# Mutating a nanobody against a Paraglomus protein

The starting design is a nanobody with no reliably predicted position on its target, the Paraglomus protein 6135_t:CDS:1. All structures and effects on binding here are computed, not measured.

Target: MSVAAREFVERKIAENAVILFVKNWCPYCRRAEATINNLVDQYEKVDLAKMPEGEPEGSDIQEYLYQKTKQSTVPNIFIRQQHIGGNDRLQELVANKSIQKILEKL

Starting nanobody: EVQLVESGGGLVQAGGSLGLSCSASGLIFSQNKMGWYRQAPGKQREFVARIMVLGLTRYADTVKGRFTISRDNAKNTVYLQMNSLKPEDTAVYYCSSQSGLGPDYWGQGTLVTVSS

Predicted complex (target, then binder):
């Protein structure tokens, strides 16, 4: 486990009410972003395929996310520090109208 | 084909009120957030207001408390009620639909002129 990856992930989740960990070529990530973009004014994303120099490797971040959430896939979605899941789970919450209560509690 | 058509612009006295409408066609209106932007001569287009699909709203600090965005999904229409208008609000106002992926859609704009 990378200490840098842990610190990065926990900081990003703490600092951002809505955050997605994604890969820019992933169609499910694009679907999740479109859905989130229609639900909230602003969100943060971390593109694991394009991590800046000086930041942790995307693979180390994914490894930490798996240890934290048991999800190895992208998109990996957090709202108000709560792990939501991936695109399938997000779409399910929208379809059954549960996402509104999650967003309102924020 | 996506079409966004603004209406309601005109000349208004400072301190007055004006309501803008934007009719949308060619998209599933109820599944799209909608917004208003404006562009004054010689300035960059700036955000004014946005309304999300579940009704959450966001305003630029310069218009908060004076402007109200609303939507009517049955009419595929988004509205901007502008109160307490100032000369600084003079601009072309654009309606927008932005999906976050793919192209953004914009109307042709409607001119609002606020005289001092």
């Amino acid at each position: 486990m990378s200490v840098a990856a842990r610190e990065f992930v926990e900081r990003k989740i703490a600092e951002n009410a809505v955050i997605l960990f994604v890969k820019n070529w992933c169609p499910y990530c694009r679907r999740a972003e479109a859905t989130i973009n229609n639900l909230v004014d602003q969100y943060e994303k971390v593109d694991l395929a394009k991590m800046p120099e000086g930041e942790p490797e995307g693979s180390d971040i994914q490894e930490y996310l798996y240890q934290k959430t048991k999800q190895s896939t992208v998109p990996n979605i957090f709202i108000r520090q709560q792990h939501i899941g991936g695109n399938d789970r997000l779409q399910e919450l929208v379809a059954n109208k549960s996402i509104q209560k999650i967003l309102e509690k924020l | 084909e996506v079409q966004l058509v603004e209406s309601g612009g005109g000349l208004v006295q400072a301190g007055g009120s004006l309501g803008l409408s934007c009719s949308a066609s060619g998209l599933i209106f109820s599944q799209n957030k909608m917004g208003w932007y404006r562009q004054a001569p010689g300035k960059q287009r700036e955000f004014v207001a946005r309304i999300m699909v579940l009704g959450l709203t966001r305003y630029a600090d310069t218009v908060k408390g004076r402007f109200t965005i609303s939507r009517d999904n049955a009419k595929n229409t988004v509205y901007l009620q502008m109160n307490s208008l100032k000369p600084e609000d003079t601009a072309v106002y654009y309606c927008s639909s932005q999906s976050g992926l793919g192209p953004d859609y914009w109307g042709q704009g409607t001119l609002v002129t606020v005289s001092s």

Numbering runs sequentially along each chain, without an antibody scheme. Mutations are always in the binder, and each variant is compared with the baseline, the best design so far.

## Q31E+Q98R

How does predicted binding shift with Q31E+Q98R?

Result: Sharply upward, and this becomes the baseline. The nanobody now has a defined pose. Binder E31 (CDR1) brushes target N38, and binder R98 (CDR3) brushes target N37 and N38. Such light contacts do not explain the gain.

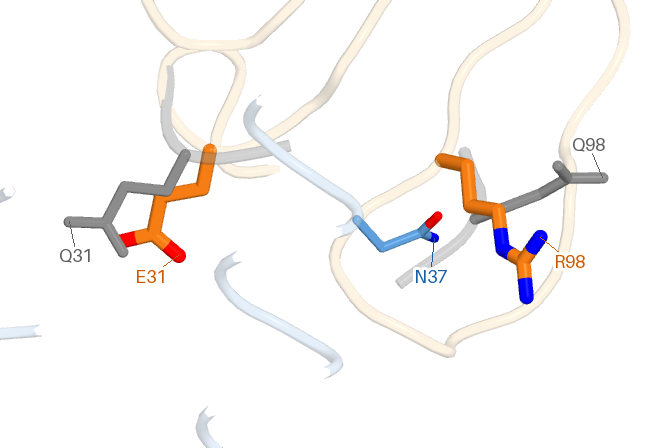
Q31E and Q98R with target N37, showing old side chains in gray, new ones in orange and target residues in blue. These views use one predicted model apiece and draw its polar contacts as dashes; only those that persist from model to model count as bonds in the text.

## L56E+G100Y

Up, down or flat: where does L56E+G100Y send predicted binding?

Result: Far down. In CDR2, L56 rested against target L103 and E104, whereas glutamate hydrogen-bonds to the backbone of target D41. In CDR3, tyrosine trades glycine's backbone hydrogen bonds to target N37 and N38 for contacts with target E33, A34 and N37. Binder L101 loses that same patch, apparently crowded out.

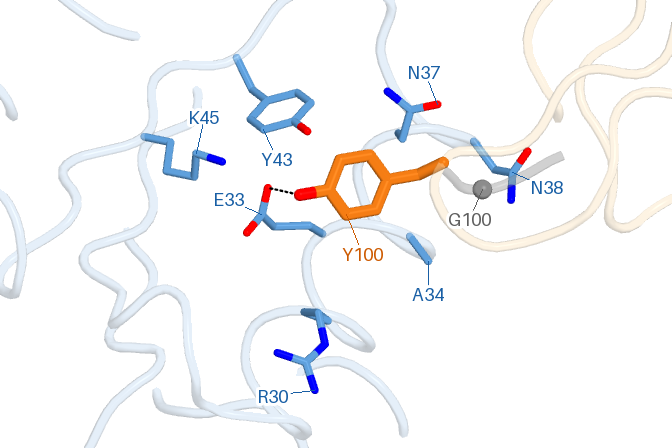
G100Y with target E33, A34, N37 and N38.

## R50P+L56Y

Is R50P+L56Y a predicted improvement or regression?

Result: A large regression. Proline in CDR2 touches target D41 but cannot keep arginine's salt bridge, and may strain the backbone. Tyrosine leaves leucine's site on target L103 and E104, only grazing target L39 and D41.

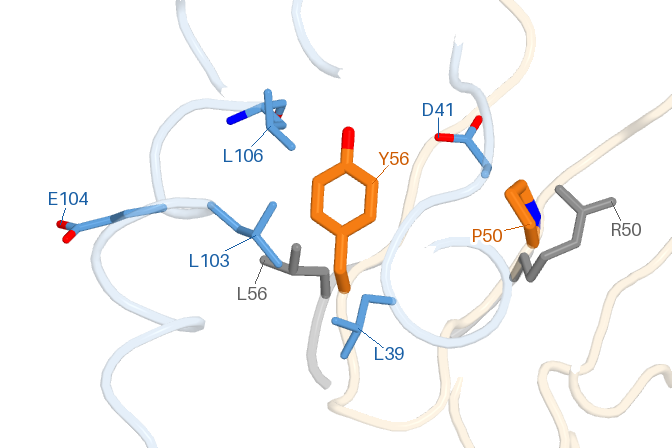
R50P and L56Y with target L39, D41, L103 and E104.

## R58N+S99T

What does R58N+S99T do to the modelled strength of the complex?

Result: It strengthens it, and both mutations carry forward. In CDR2, asparagine replaces a salt bridge to target D41 with a hydrogen bond. In CDR3, threonine skims target N38 as serine did. Binder M52 gains contact with target N38, while binder L56 loosens from target L103. The shorter, neutral side chain at 58 may let CDR2 settle better.

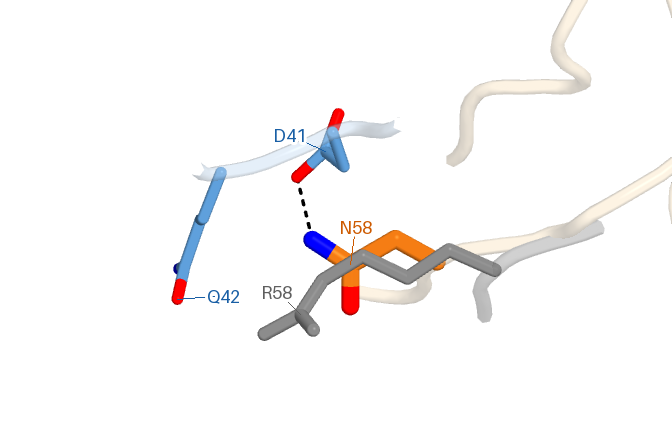
R58N with target D41 and Q42.

## E31D+T99S

What consequence does E31D+T99S have for binding?

Result: Essentially none is predicted, so the baseline stays. Both binder positions lightly touch target N38 before and after, suggesting that these peripheral sites tolerate slightly smaller side chains of similar chemistry.

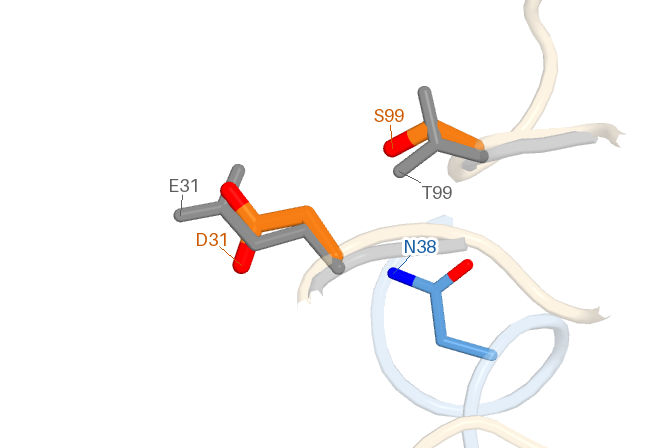
E31D and T99S with target N38.

## N58R+L101F

How does N58R+L101F affect recognition of the target?

Result: Predicted recognition suffers. Arginine restores the salt bridge to target D41 in place of asparagine's hydrogen bond. Phenylalanine in CDR3 covers target E33, A34 and N37 as leucine did, and binder T99 gains a hydrogen bond to target N38. The contacts alone do not explain the decline.

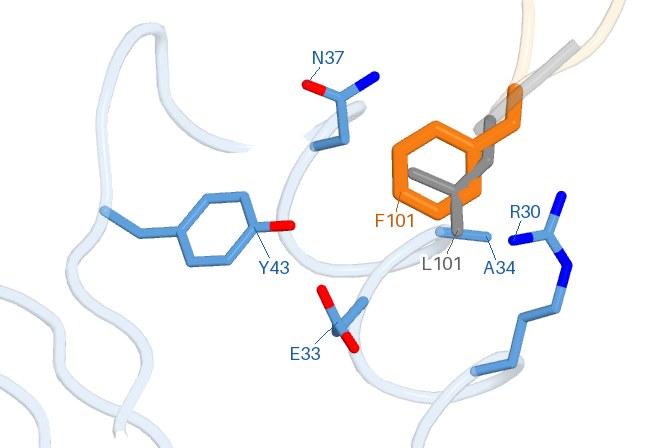
L101F with target E33, A34 and N37.

## L56V+L101Y

Does predicted binding shift with L56V+L101Y?

Result: It shifts far downward. The model can no longer place the nanobody reliably. Binder L56 had been loosely near target L39, V40, L103 and L106, and binder L101 lay against target E33, A34 and N37. Valine may be too short, or tyrosine too bulky.

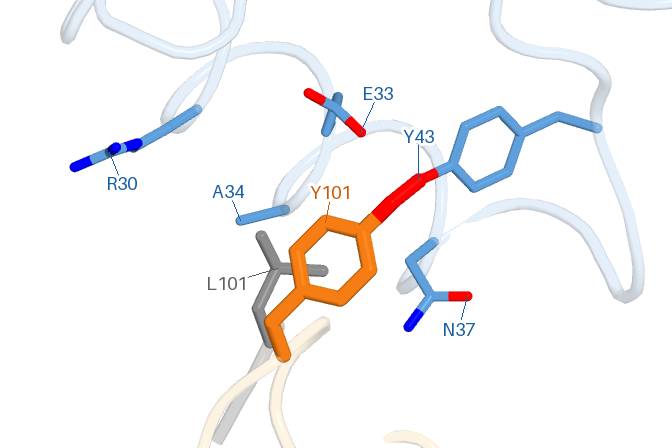
L101Y with target E33, A34 and N37.

## R50G+V53A

Does R50G+V53A move predicted binding up, down or not at all?

Result: Far down. No dependable pose remains. Binder R50 had formed a salt bridge with target D41, while V53, also in CDR2, nestled against target N38 with a hydrogen bond between their backbones. Trimming both side chains may leave CDR2 poorly supported.

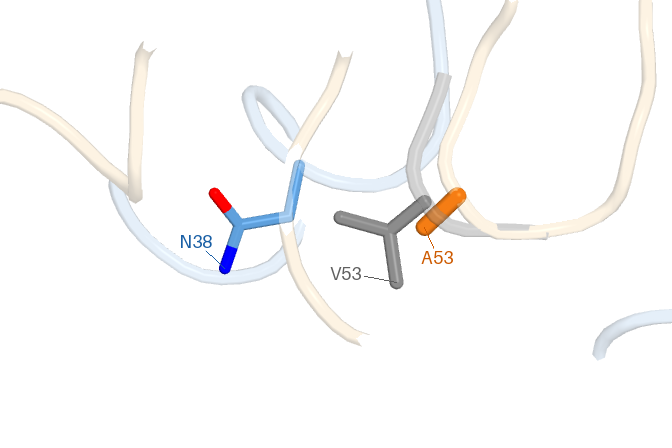
V53A with target N38.

## R50V+D104E

Is R50V+D104E expected to bind better or worse than the baseline?

Result: Better, and it becomes the baseline. Valine gives up the salt bridge and simply rests against target D41, so that charge pair appears dispensable. Binder position 104, in CDR3, makes no lasting target contact with either residue, though an indirect contribution remains possible.

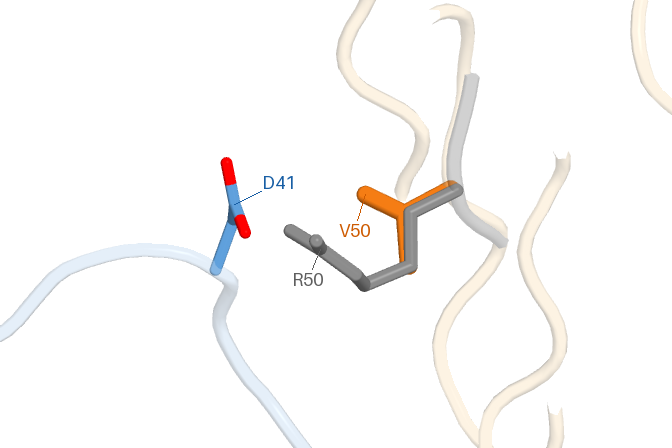
R50V with target D41.

## V53T+N58R

What does V53T+N58R do to the complex's computed strength?

Result: It weakens it. Threonine keeps valine's contacts with target N38 and adds a hydrogen bond to that residue's backbone. Arginine again forms a salt bridge with target D41. Polar groups must shed water to pair up, which may offset these apparent gains.

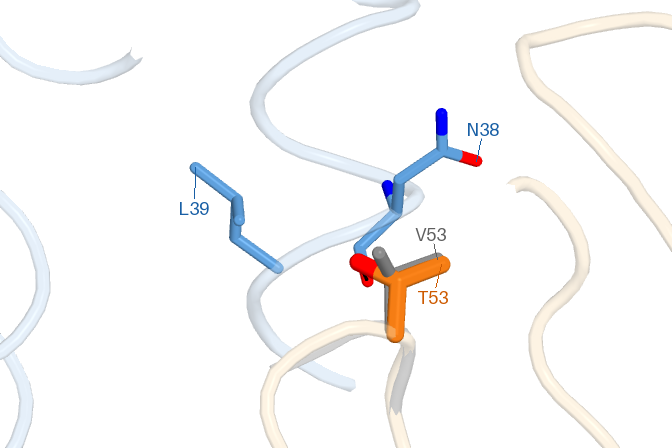
V53T with target N38 and L39.

## G100F+L101F

What follows for binding from G100F+L101F?

Result: Predicted binding becomes much weaker. The pose turns uncertain, leaving no trustworthy counterpart to glycine's backbone bonds with target N37 and N38 or leucine's fit against target E33, A34 and N37. Adjacent rings probably overfill a spot where CDR3 hugs the helix.

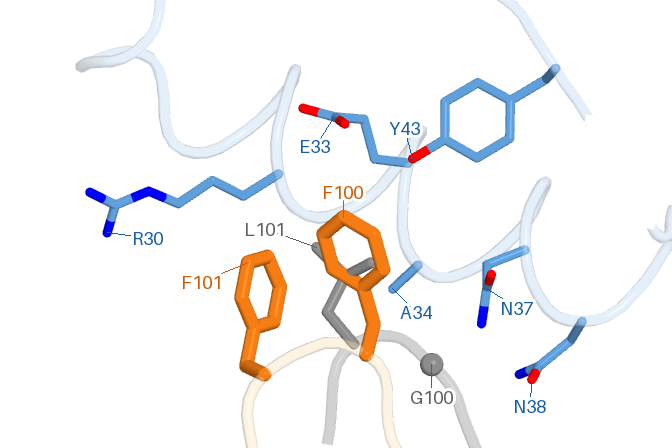
G100F and L101F with target E33, A34, N37 and N38.

## K33R+L54I

How well is the target recognised with K33R+L54I?

Result: Predicted recognition suffers greatly. Arginine in CDR1 keeps lysine's hydrogen bonds to the side chain and backbone of target N37. Isoleucine in CDR2 keeps leucine's contacts with target L39 and Q100 and also reaches target L103. These contacts offer no explanation for the drop.

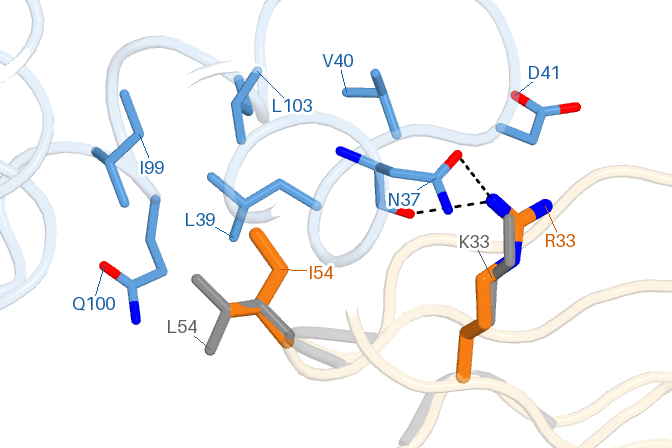
K33R and L54I with target N37, L39, Q100 and L103.

## V50R+N58R

Which way, if any, does V50R+N58R shift predicted binding?

Result: Downward. Both arginines form salt bridges with target D41, replacing valine's close contact and asparagine's hydrogen bond. Long, positive side chains may crowd each other around this aspartate.

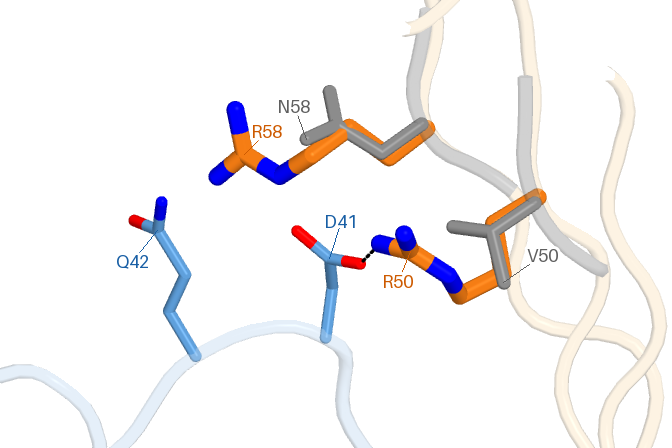
V50R and N58R with target D41 and Q42.

## L56F+L101M

Is predicted binding up, down or flat with L56F+L101M?

Result: Far down. Phenylalanine extends leucine's contact with target L103 to target E104, and methionine still covers target E33, A34 and N37. Binder M52, however, loses contact with target N38, hinting that CDR2 is nudged out of place.

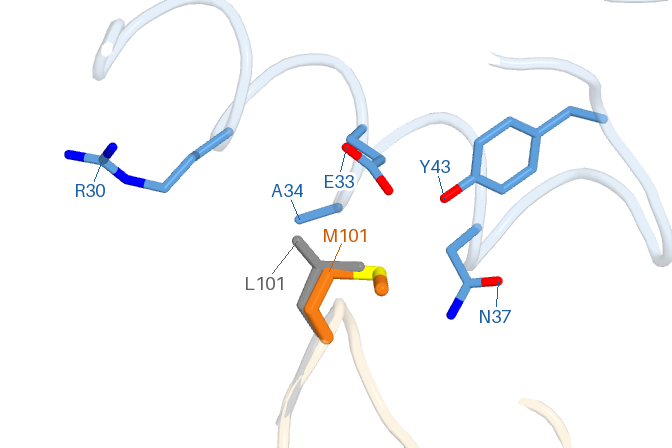
L101M with target E33, A34 and N37.

## M52G+N58R

Does M52G+N58R improve on the baseline's predicted binding, or fall short?

Result: It falls far short. Methionine in CDR2 spanned target N38 through D41, while glycine only skims target N38 and L39. Arginine forms its salt bridge with target D41 and touches target Q42. Binder K33 gains contacts with target N37, V40 and D41, but these seemingly cannot replace methionine's broad coverage.

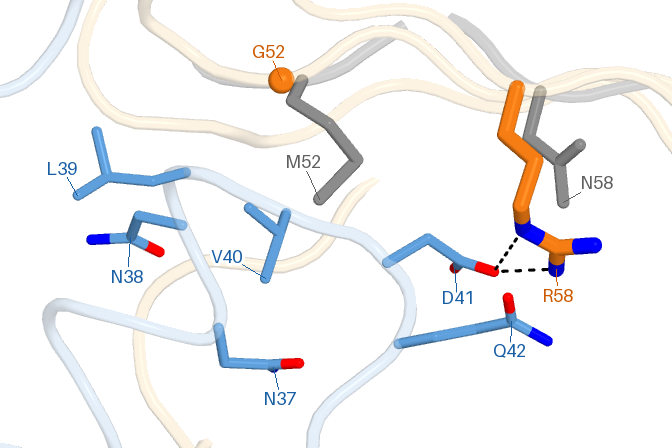
M52G and N58R with target N38, L39, V40, D41 and Q42.

## V50T+L101I

What does V50T+L101I do to the predicted strength of the complex?

Result: It weakens it greatly. Threonine turns valine's nonpolar contact with target D41 into a hydrogen bond. Isoleucine keeps leucine's contacts with target E33 and A34 but misses target N37, perhaps because it branches nearer the backbone.

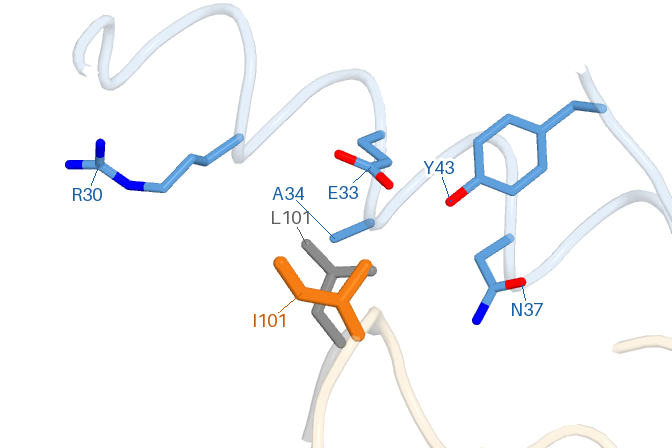
L101I with target E33, A34 and N37.

## The final design

The best design carries Q31E+R50V+R58N+Q98R+S99T+D104E. It has a confidently modelled interface and is predicted to bind far better than the start.

Final nanobody: EVQLVESGGGLVQAGGSLGLSCSASGLIFSENKMGWYRQAPGKQREFVAVIMVLGLTNYADTVKGRFTISRDNAKNTVYLQMNSLKPEDTAVYYCSSRTGLGPEYWGQGTLVTVSS

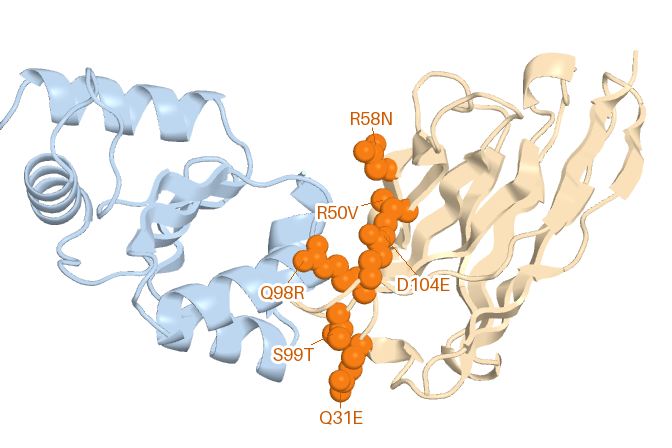
The whole final complex, with the target in pale blue, the binder in pale orange and side chains that differ from the start as orange spheres.

## What this target wants

The predicted site comprises the target's helix around E33 to L39, the loop holding V40 and D41, and a neighbouring helix bearing Q100 and L103. Because mutations came in pairs, preferences at single positions are inferences.

Along the first helix, the predictions favor binder G100, whose backbone bonds to target N37 and N38, and binder L101, lying across target E33, A34 and N37. Binder K33 adds hydrogen bonds to target N37.

In CDR2 they favor nonpolar side chains of particular shapes: M52 along target N38 to D41, V53 at target N38, L54 against target L39 and Q100, and L56 against target L103. Beside target D41, they favor compact, uncharged binder residues, V50 and N58. Binder E31 and R98 are worth keeping because the pose appears with them.

The predictions argue against aromatic rings at binder positions 56, 100 and 101, stripping CDR2 side chains down to glycine, and surrounding target D41 with arginines. Even conservative swaps deserve caution: every variant that replaces binder L54, L56 or L101 is predicted to bind worse.